The target is a prophage protein, with this sequence: MYVKGKTVVNQLNFLASEKVTSFTQTVDNTNYNVQTDDLGHKIIPAGTIYPTNDAKAIGVTYNEVDVTNGKQPVAVIQEGWVLGQRLPVAPSADAIKAMTAIHFKDIDALTAAQDGQV

The starting binder is a nanobody (VHH), numbered sequentially like the target: QVQLVESGGGLVQAGGSLRLSCAASGSISGFNIMGWYRQAPGKQRELVAAIGSNGSADYADSVKGRFTISRDNAKNTVYLQMNSLKPGDTAVYYCNLLQFGYYGTSQYWGQGTQVTVSS

Predicted complex (target, then binder):
Amino acid sequence: MYVKGKTVVNQLNFLASEKVTSFTQTVDNTNYNVQTDDLGHKIIPAGTIYPTNDAKAIGVTYNEVDVTNGKQPVAVIQEGWVLGQRLPVAPSADAIKAMTAIHFKDIDALTAAQDGQV
Amino acid sequence: QVQLVESGGGLVQAGGSLRLSCAASGSISGFNIMGWYRQAPGKQRELVAAIGSNGSADYADSVKGRFTISRDNAKNTVYLQMNSLKPGDTAVYYCNLLQFGYYGTSQYWGQGTQVTVSS
């Protein structure tokens, strides 16, 4: 079935469970994790630690966002089960501690990777 | 599938008010974000306001204090109350829906409604 005006983005691979609680936030091209694609678009990947990857973290972005033209809405997952090694940027120890309702199913592997262990 | 139909645009004098509505039809479930964007001739489309299905909202700095976004989840309808309108608010206003699901995120756009603010 064709849906005019619909854009479908990538299936999420970092969720360990479909059960998440999300809130609306905004993000723009000043975000720390902005990527520039081959067409010059400024993209914030899904799975970005929001708003920053430190003790201020409140959650993980649900959707990819094109911020080339400025501020955009984004869903931020504040409660749910996550595979941290699948995030575009690995969560810092401070971010993990701050996001008390985000449960990293791969926490042992995630912690070992941060310390340089395999 | 989802279709979005905007209404409430028109001509208004500076200092006046308008209320935009956007009705979403089709199957809408789970967390979603509805919002309003605008585009003036020769300019890029910009976010005006967005509101999540849980009621959390945010605004562009240029409209804070003058515009209010709200939604009626039972009717799948989002509203934009625009007060203290200025000629710079003249644009086509577009409704937007982001729907978050297991298979990814879907985005839908309305066809737009013209708002013209005369000085």

Every structure and binding outcome described here comes from computation, and none has been measured.

## Variant 1: positions 31, 50 and 105

Owing to the binder mutations Phe31 to Trp, Ala50 to Asp and Thr105 to Lys, the complex is predicted to weaken greatly. The comparison is with the template, the best design so far, here the starting nanobody.

In the template, Phe31 rests against target Ser22, Phe23 and Ala75, and Ala50 against target Pro73. Thr105 pairs its backbone with target Val9 and lies against that residue and Asn63. The variant cannot be placed reliably, so its contacts are unknown. Added bulk or buried charge could be responsible, and none of the mutations is kept.

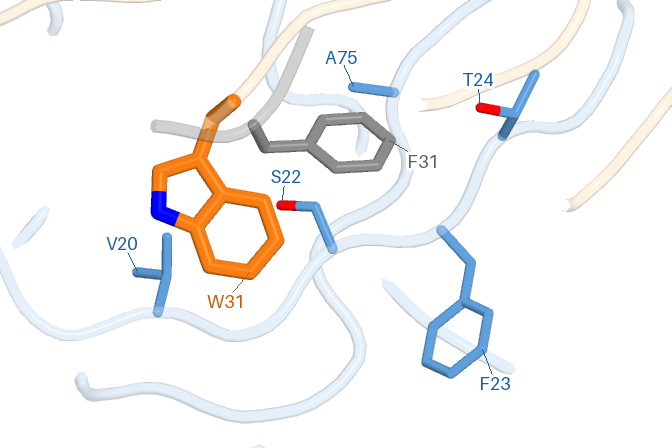
Phe31 to Trp near target Ser22, Phe23 and Ala75, with the variant overlaid on the template's pose, the old side chain gray, the new one orange and target residues blue. These views use one predicted model apiece and draw its polar contacts as dashes; some don't hold up in repeat predictions, and the text doesn't count them.

## Variant 2: positions 33, 102 and 105

Carrying Ile33 to Trp, Tyr102 to Asn and Thr105 to Ile, the binder is expected to interact far more weakly than the template does.

Binder Ile33 normally nestles among target Thr24, Pro73, Val74 and Ala75, while Tyr102 leans on target Glu18. Tryptophan may overfill the first site, asparagine offers less surface at the second, and isoleucine removes the hydroxyl at 105. Without a trustworthy pose these remain guesses, and the template stays.

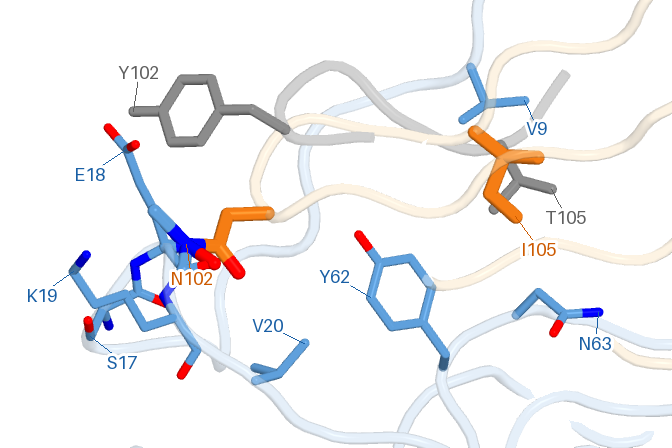
Thr105 to Ile and Tyr102 to Asn, with target Val9, Glu18, Tyr62 and Asn63.

## Variant 3: position 106

The Ser106 to Tyr variant behaves, in the prediction, as a binder about equivalent to the template.

Serine, in the binder's CDR3 loop, only grazes target Lys6, Thr7 and Val8. The tyrosine ring settles against Lys6 and Val8, but binder Ile33 loses its contact with target Pro73. Gain and loss may cancel, and serine is retained.

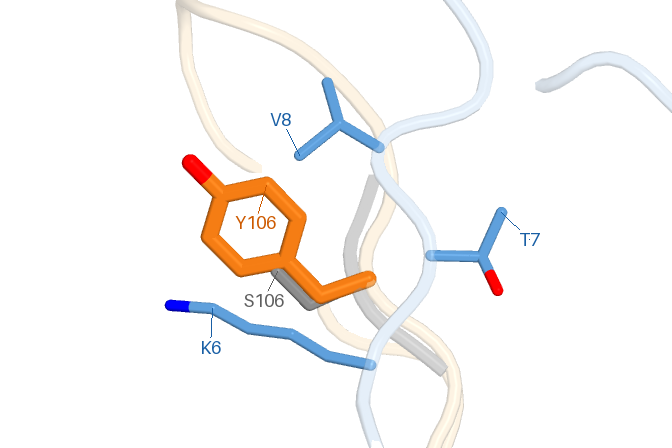
Ser106 to Tyr beside target Lys6, Thr7 and Val8.

## Variant 4: position 58

With Asp58 changed to Tyr, the modelled complex holds together much as before.

The CDR2 aspartate touches and hydrogen-bonds to target Thr26. Tyrosine keeps the touch and reaches target Lys71, but that hydrogen bond disappears, as does the one from the binder's Tyr59 backbone to Lys71. Extra packing seems only to offset the lost polar contacts, so the template is unchanged.

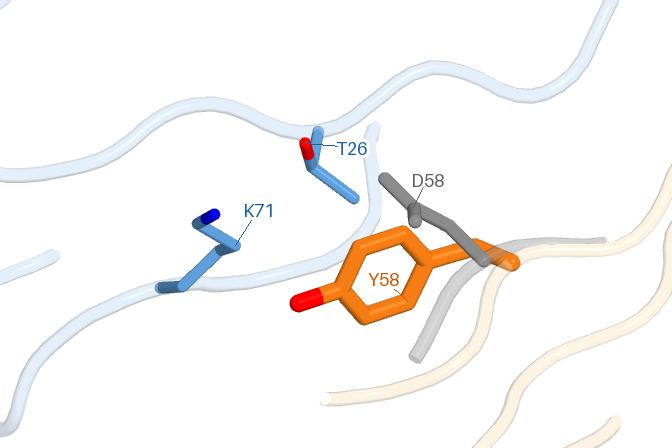
Asp58 to Tyr with target Thr26 and Lys71.

## Variant 5: positions 52, 105 and 108

Carrying Gly52 to Ser, Thr105 to Ser and Tyr108 to Asn, the binder forms a predicted interaction weaker than the template's.

The backbone of binder Gly52 hydrogen-bonds to target Thr24, an approach that may leave little room for a side chain. The other mutations trim side chains that meet the target: Thr105 at Val9 and Asn63, and Tyr108 at Lys6. No dependable pose emerges to separate these effects, and all are dropped.

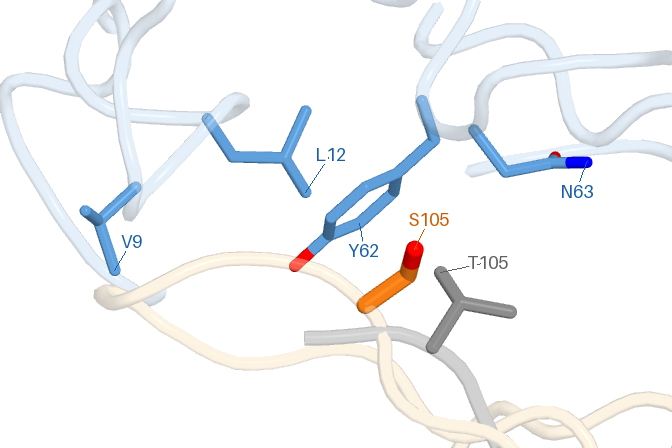
Thr105 to Ser among target Val9, Leu12, Tyr62 and Asn63.

## Variant 6: positions 31, 100 and 103

The variant combining Phe31 to Trp, Phe100 to Trp and Tyr103 to Trp is modelled as a severely compromised binder.

In the template, binder Phe31 and Phe100 both touch target Ala75, with Phe100 also against Tyr62 and Asn63. Tyr103 merely brushes target Val9 and Gln11. Enlarging both rings around Ala75 could crowd that spot, but the pose is too uncertain to tell. The template stands.

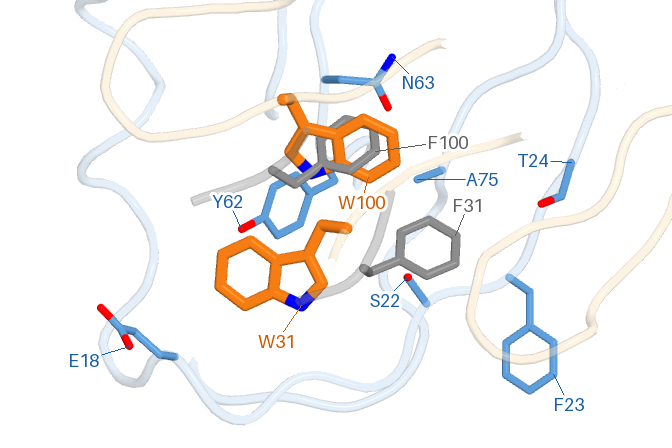
Phe100 to Trp and Phe31 to Trp, with target Ser22, Phe23, Tyr62, Asn63 and Ala75.

## Variant 7: position 58

After Asp58 is changed to Asn, the computed strength of the complex stays about the same.

Asparagine still lies against target Thr26, but hydrogen-bonds to the backbone of target Thr24 instead. Together with the tyrosine result, this suggests that the binder does not need a negative charge here. Asp58 remains.

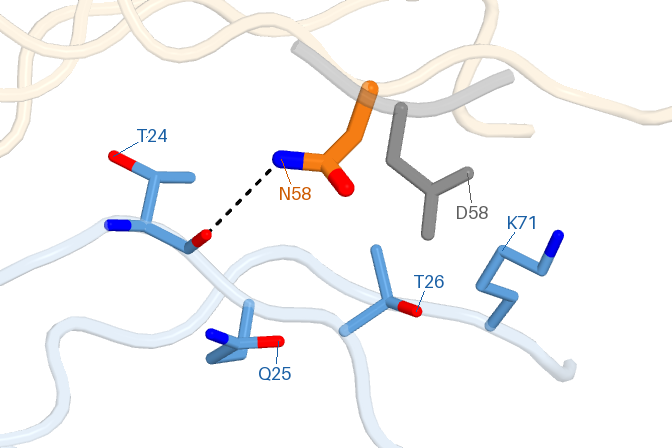
Asp58 to Asn near target Thr24, Thr26 and Lys71.

## Variant 8: position 106

Carrying Ser106 to Gln, the binder is predicted to roughly match the template.

Despite its length, glutamine only skims target Lys6 and Thr7. A backbone hydrogen bond appears between binder Tyr103 and target Asn10, without evident benefit, and the mutation is not carried forward.

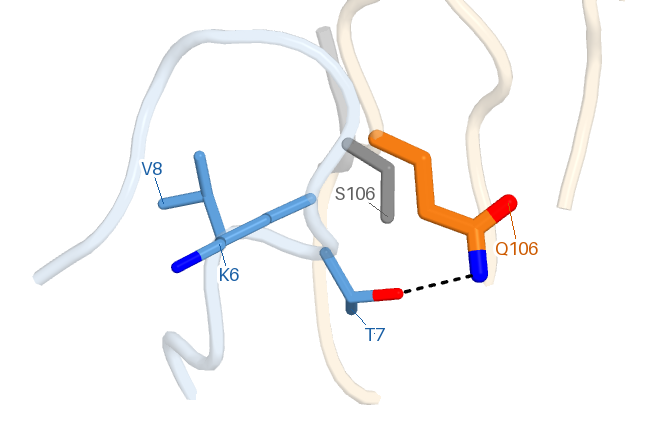
Ser106 to Gln beside target Lys6, Thr7 and Val8.

## Variant 9: position 100

The Phe100 to Leu variant behaves as an improved binder in the model.

Leucine keeps hydrophobic contact with target Tyr62 and Asn63 but falls short of Ala75. Binder Ser56 gains contact with target Phe23, while Gly101 loses its backbone hydrogen bond to target Tyr62 and Thr105 loses touch with Asn63. These contacts do not explain the improvement. Leu100 enters the template.

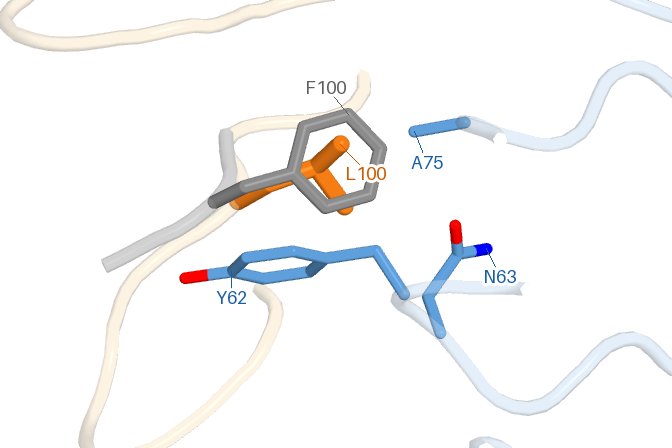
Phe100 to Leu with target Tyr62, Asn63 and Ala75.

## Variant 10: position 104

Owing to Gly104 to Arg, the complex is expected to strengthen.

Glycine hardly meets target Val8, Val9 and Asn10. Arginine lies against target Thr7 and bonds to Asn10 through its own backbone, and the hydrogen bond from binder Gly101 to target Tyr62 returns. No salt bridge appears, so the benefit may come from added surface and a less flexible loop. Arg104 joins Leu100 in the template.

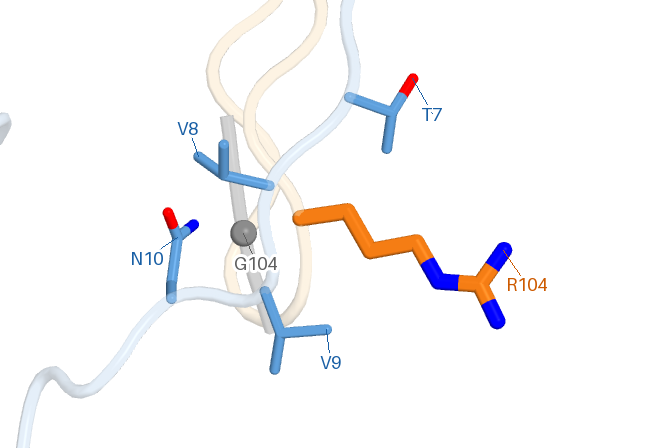
Gly104 to Arg along target Thr7, Val8, Val9 and Asn10.

## Variant 11: positions 101, 103 and 105

Carrying Gly101 to Arg, Tyr103 to Asp and Thr105 to Lys, the binder has a weaker computed interaction than the template.

In the template, all three binder residues hydrogen-bond to target Asn10, with Gly101 also bonded to target Tyr62 and Thr105 to Val8. These bonds vanish. Arg101 and Asp103 scarcely reach the target, and Lys105 instead finds the backbone of target Glu64. The charged residues appear to unseat CDR3, though their individual shares are unknown. None is kept.

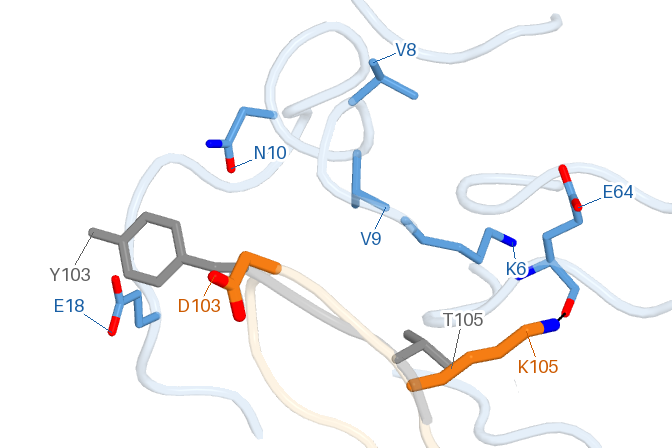
Thr105 to Lys and Tyr103 to Asp, with target Val8, Val9, Asn10 and Glu64.

## Variant 12: positions 56, 102 and 106

The variant with Ser56 to Gln, Tyr102 to Asp and Ser106 to His is predicted to be a much poorer binder.

Tyr102 lies against target Leu15 and Glu18, whereas aspartate gives up that packing and brings a negative charge close to Glu18, a plausible source of repulsion. Gln56 still bonds to the backbone of target Thr24 but leaves Phe23, and His106 trades a hydrogen bond to target Thr7 for contact with Val9. The whole binder shifts, gaining some contacts and losing others, so no single cause is established. The template stays.

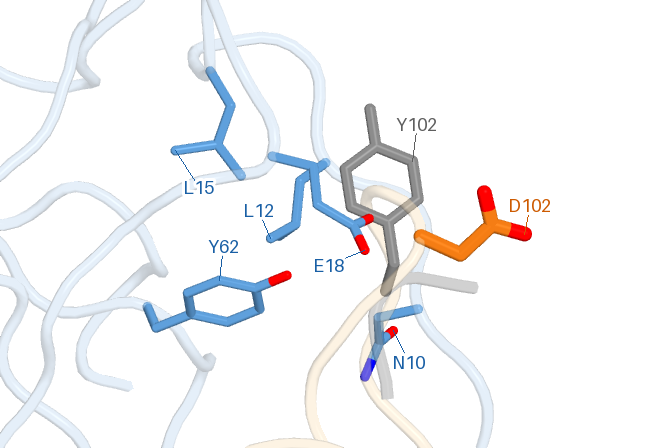
Tyr102 to Asp near target Asn10, Leu15 and Glu18.

## Variant 13: position 102

With Tyr102 changed to Trp, the complex is predicted to be about as stable as before.

Tryptophan preserves the backbone hydrogen bond to target Asn10 and the packing against Leu15 and Glu18, and extends to Ser17. Either aromatic ring seems to serve, and tyrosine is retained.

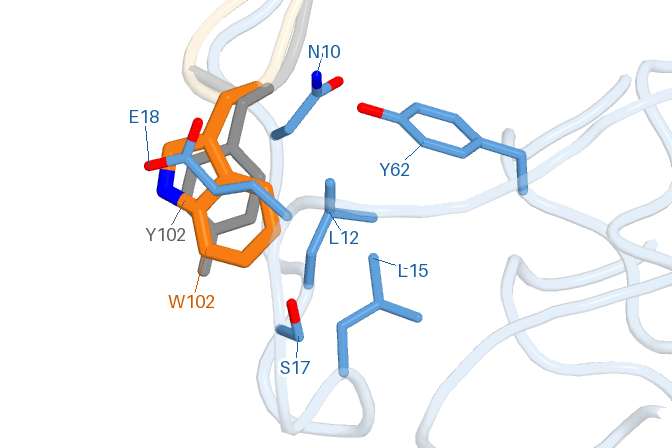
Tyr102 to Trp with target Asn10, Leu15, Ser17 and Glu18.

## Variant 14: position 56

Carrying Ser56 to Gly, the binder forms a modelled interaction on a par with the template's.

Glycine forfeits serine's hydrogen bonding to target Thr24 and its contact with Phe23, which binder Asn54 now touches. Those bonds may be worth little, since water can satisfy the same groups. Ser56 stays.

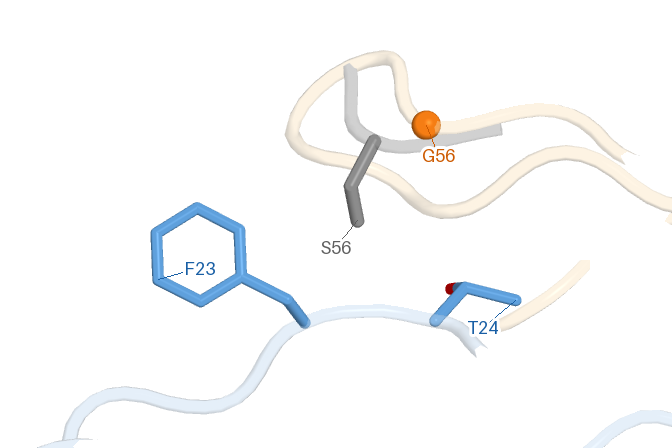
Ser56 to Gly beside target Phe23 and Thr24.

## Variant 15: position 31

The Phe31 to Tyr variant comes out of the prediction as a stronger binder.

The CDR1 ring still rests on target Ser22, Phe23 and Ala75, and the new hydroxyl hydrogen-bonds to both the backbone and the side chain of target Thr24. The likely advantage is a polar anchor added without disturbing the ring's fit. Tyr31 joins Leu100 and Arg104 in the template.

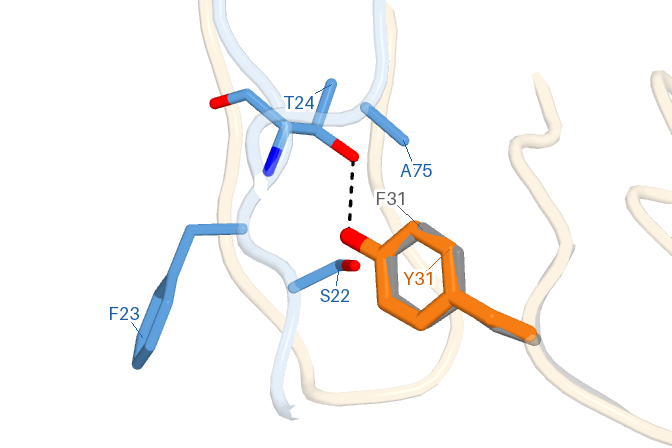
Phe31 to Tyr with target Ser22, Phe23, Thr24 and Ala75.

## Variant 16: positions 31, 100 and 106

Owing to Tyr31 to Phe, Leu100 to Phe and Ser106 to Tyr, the modelled complex weakens sharply.

Binder position 31 loses its hydrogen bonding to target Thr24. Phe100 regains target Ala75, and Tyr106 touches target Thr7 without the hydrogen bond serine makes there. The first two mutations each undo an earlier improvement, which probably contributes to the drop. The template is unchanged.

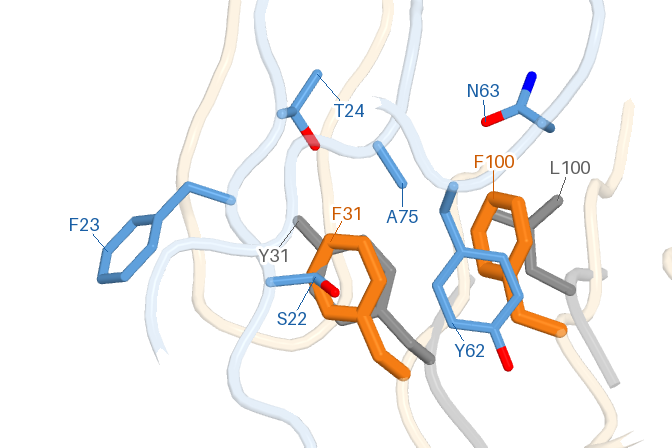
Tyr31 to Phe and Leu100 to Phe, with target Phe23, Thr24, Tyr62, Asn63 and Ala75.

## Variant 17: positions 54, 100 and 106

Carrying Asn54 to Asp, Leu100 to Phe and Ser106 to Tyr, the binder is expected to hold the target more tightly than the template does.

Asp54 exchanges a hydrogen bond to the backbone of target Ser22 for contact with Phe23, which binder Ser56 releases. Phe100 reaches target Ala75, and Tyr106 leaves target Thr7 for Lys6 and Val8. The pose shifts: binder Tyr102 now bonds to the backbone of target Leu15 and touches Ser17, and Tyr103 pairs its backbone with target Leu12.

Phe100 and Tyr106 also appear in variant 16, so their value seems to depend on context, here Tyr31, Asp54 and the altered pose. No mutation earns the credit alone, and all three enter the template.

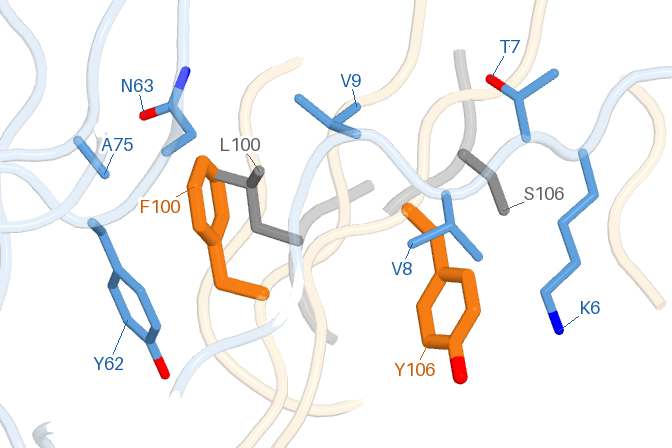
Leu100 to Phe and Ser106 to Tyr, with target Lys6, Val8, Tyr62, Asn63 and Ala75.

## Variant 18: position 105

The Thr105 to Glu variant behaves as a badly compromised binder in the prediction.

Threonine pairs its backbone with target Val9 and Asn10, fits against Val9 and Asn63, and hydrogen-bonds to the backbone of target Tyr62. Glutamate gives all this up for backbone pairing and contact with target Val8. Binder Tyr103 and Arg104 lose contacts too, and gains at Gln44 and Tyr106 do not compensate. The site appears to suit threonine's compact, branched shape and hydroxyl. Thr105 is kept.

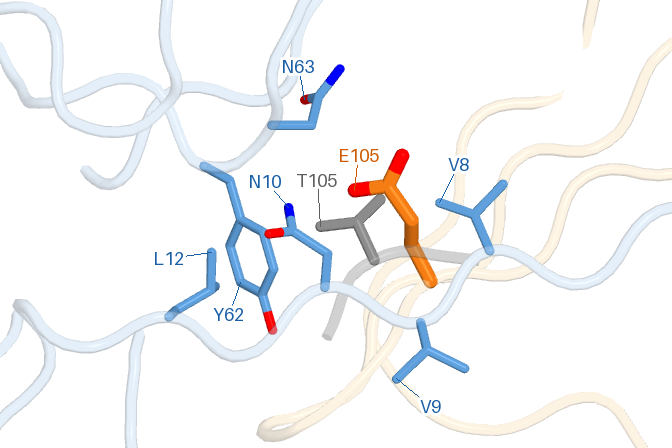
Thr105 to Glu among target Val8, Val9, Asn10, Tyr62 and Asn63.

## What the predictions favor

Variant 17 is the best design overall, with a confidently modelled interface and far stronger predicted binding than the start. Its net mutations are Phe31 to Tyr, Asn54 to Asp, Gly104 to Arg and Ser106 to Tyr.

Its sequence is: QVQLVESGGGLVQAGGSLRLSCAASGSISGYNIMGWYRQAPGKQRELVAAIGSDGSADYADSVKGRFTISRDNAKNTVYLQMNSLKPGDTAVYYCNLLQFGYYRTYQYWGQGTQVTVSS

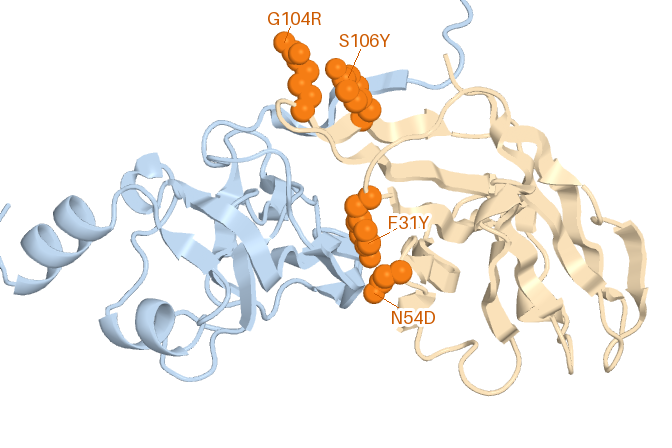
The whole final complex, with the target pale blue, the binder pale orange and side chains that differ from the start as orange spheres.

The predictions favor a CDR3 whose backbone pairs with the target between Thr7 and Leu12, through binder Tyr103, Thr105 and Gln107. Threonine is preferred at 105: every variant replacing it fares worse, although only glutamate is tested alone. Arginine improves on glycine at 104, and an aromatic ring at 102 suits target Leu15 and Glu18.

Around target Ala75, the models favor tyrosine at binder position 31, bonded to target Thr24, and leucine or phenylalanine at 100, depending on the neighbors. Binder Ile33, Leu47 and Ala50 cover target Pro73, and Tyr37 bonds to Gln72, though none is varied alone. Binder positions 56, 58 and 106 tolerate the single substitutions tried, and Asp54 and Tyr106 help only as part of a combination.

The clearest thing to avoid is glutamate at 105. With less certainty, since they occur only in combinations, the predictions also disfavor tryptophan at 31, 33 or 100, charged residues at 50, 101 or 103, lysine at 105, and an acid at 102 facing target Glu18.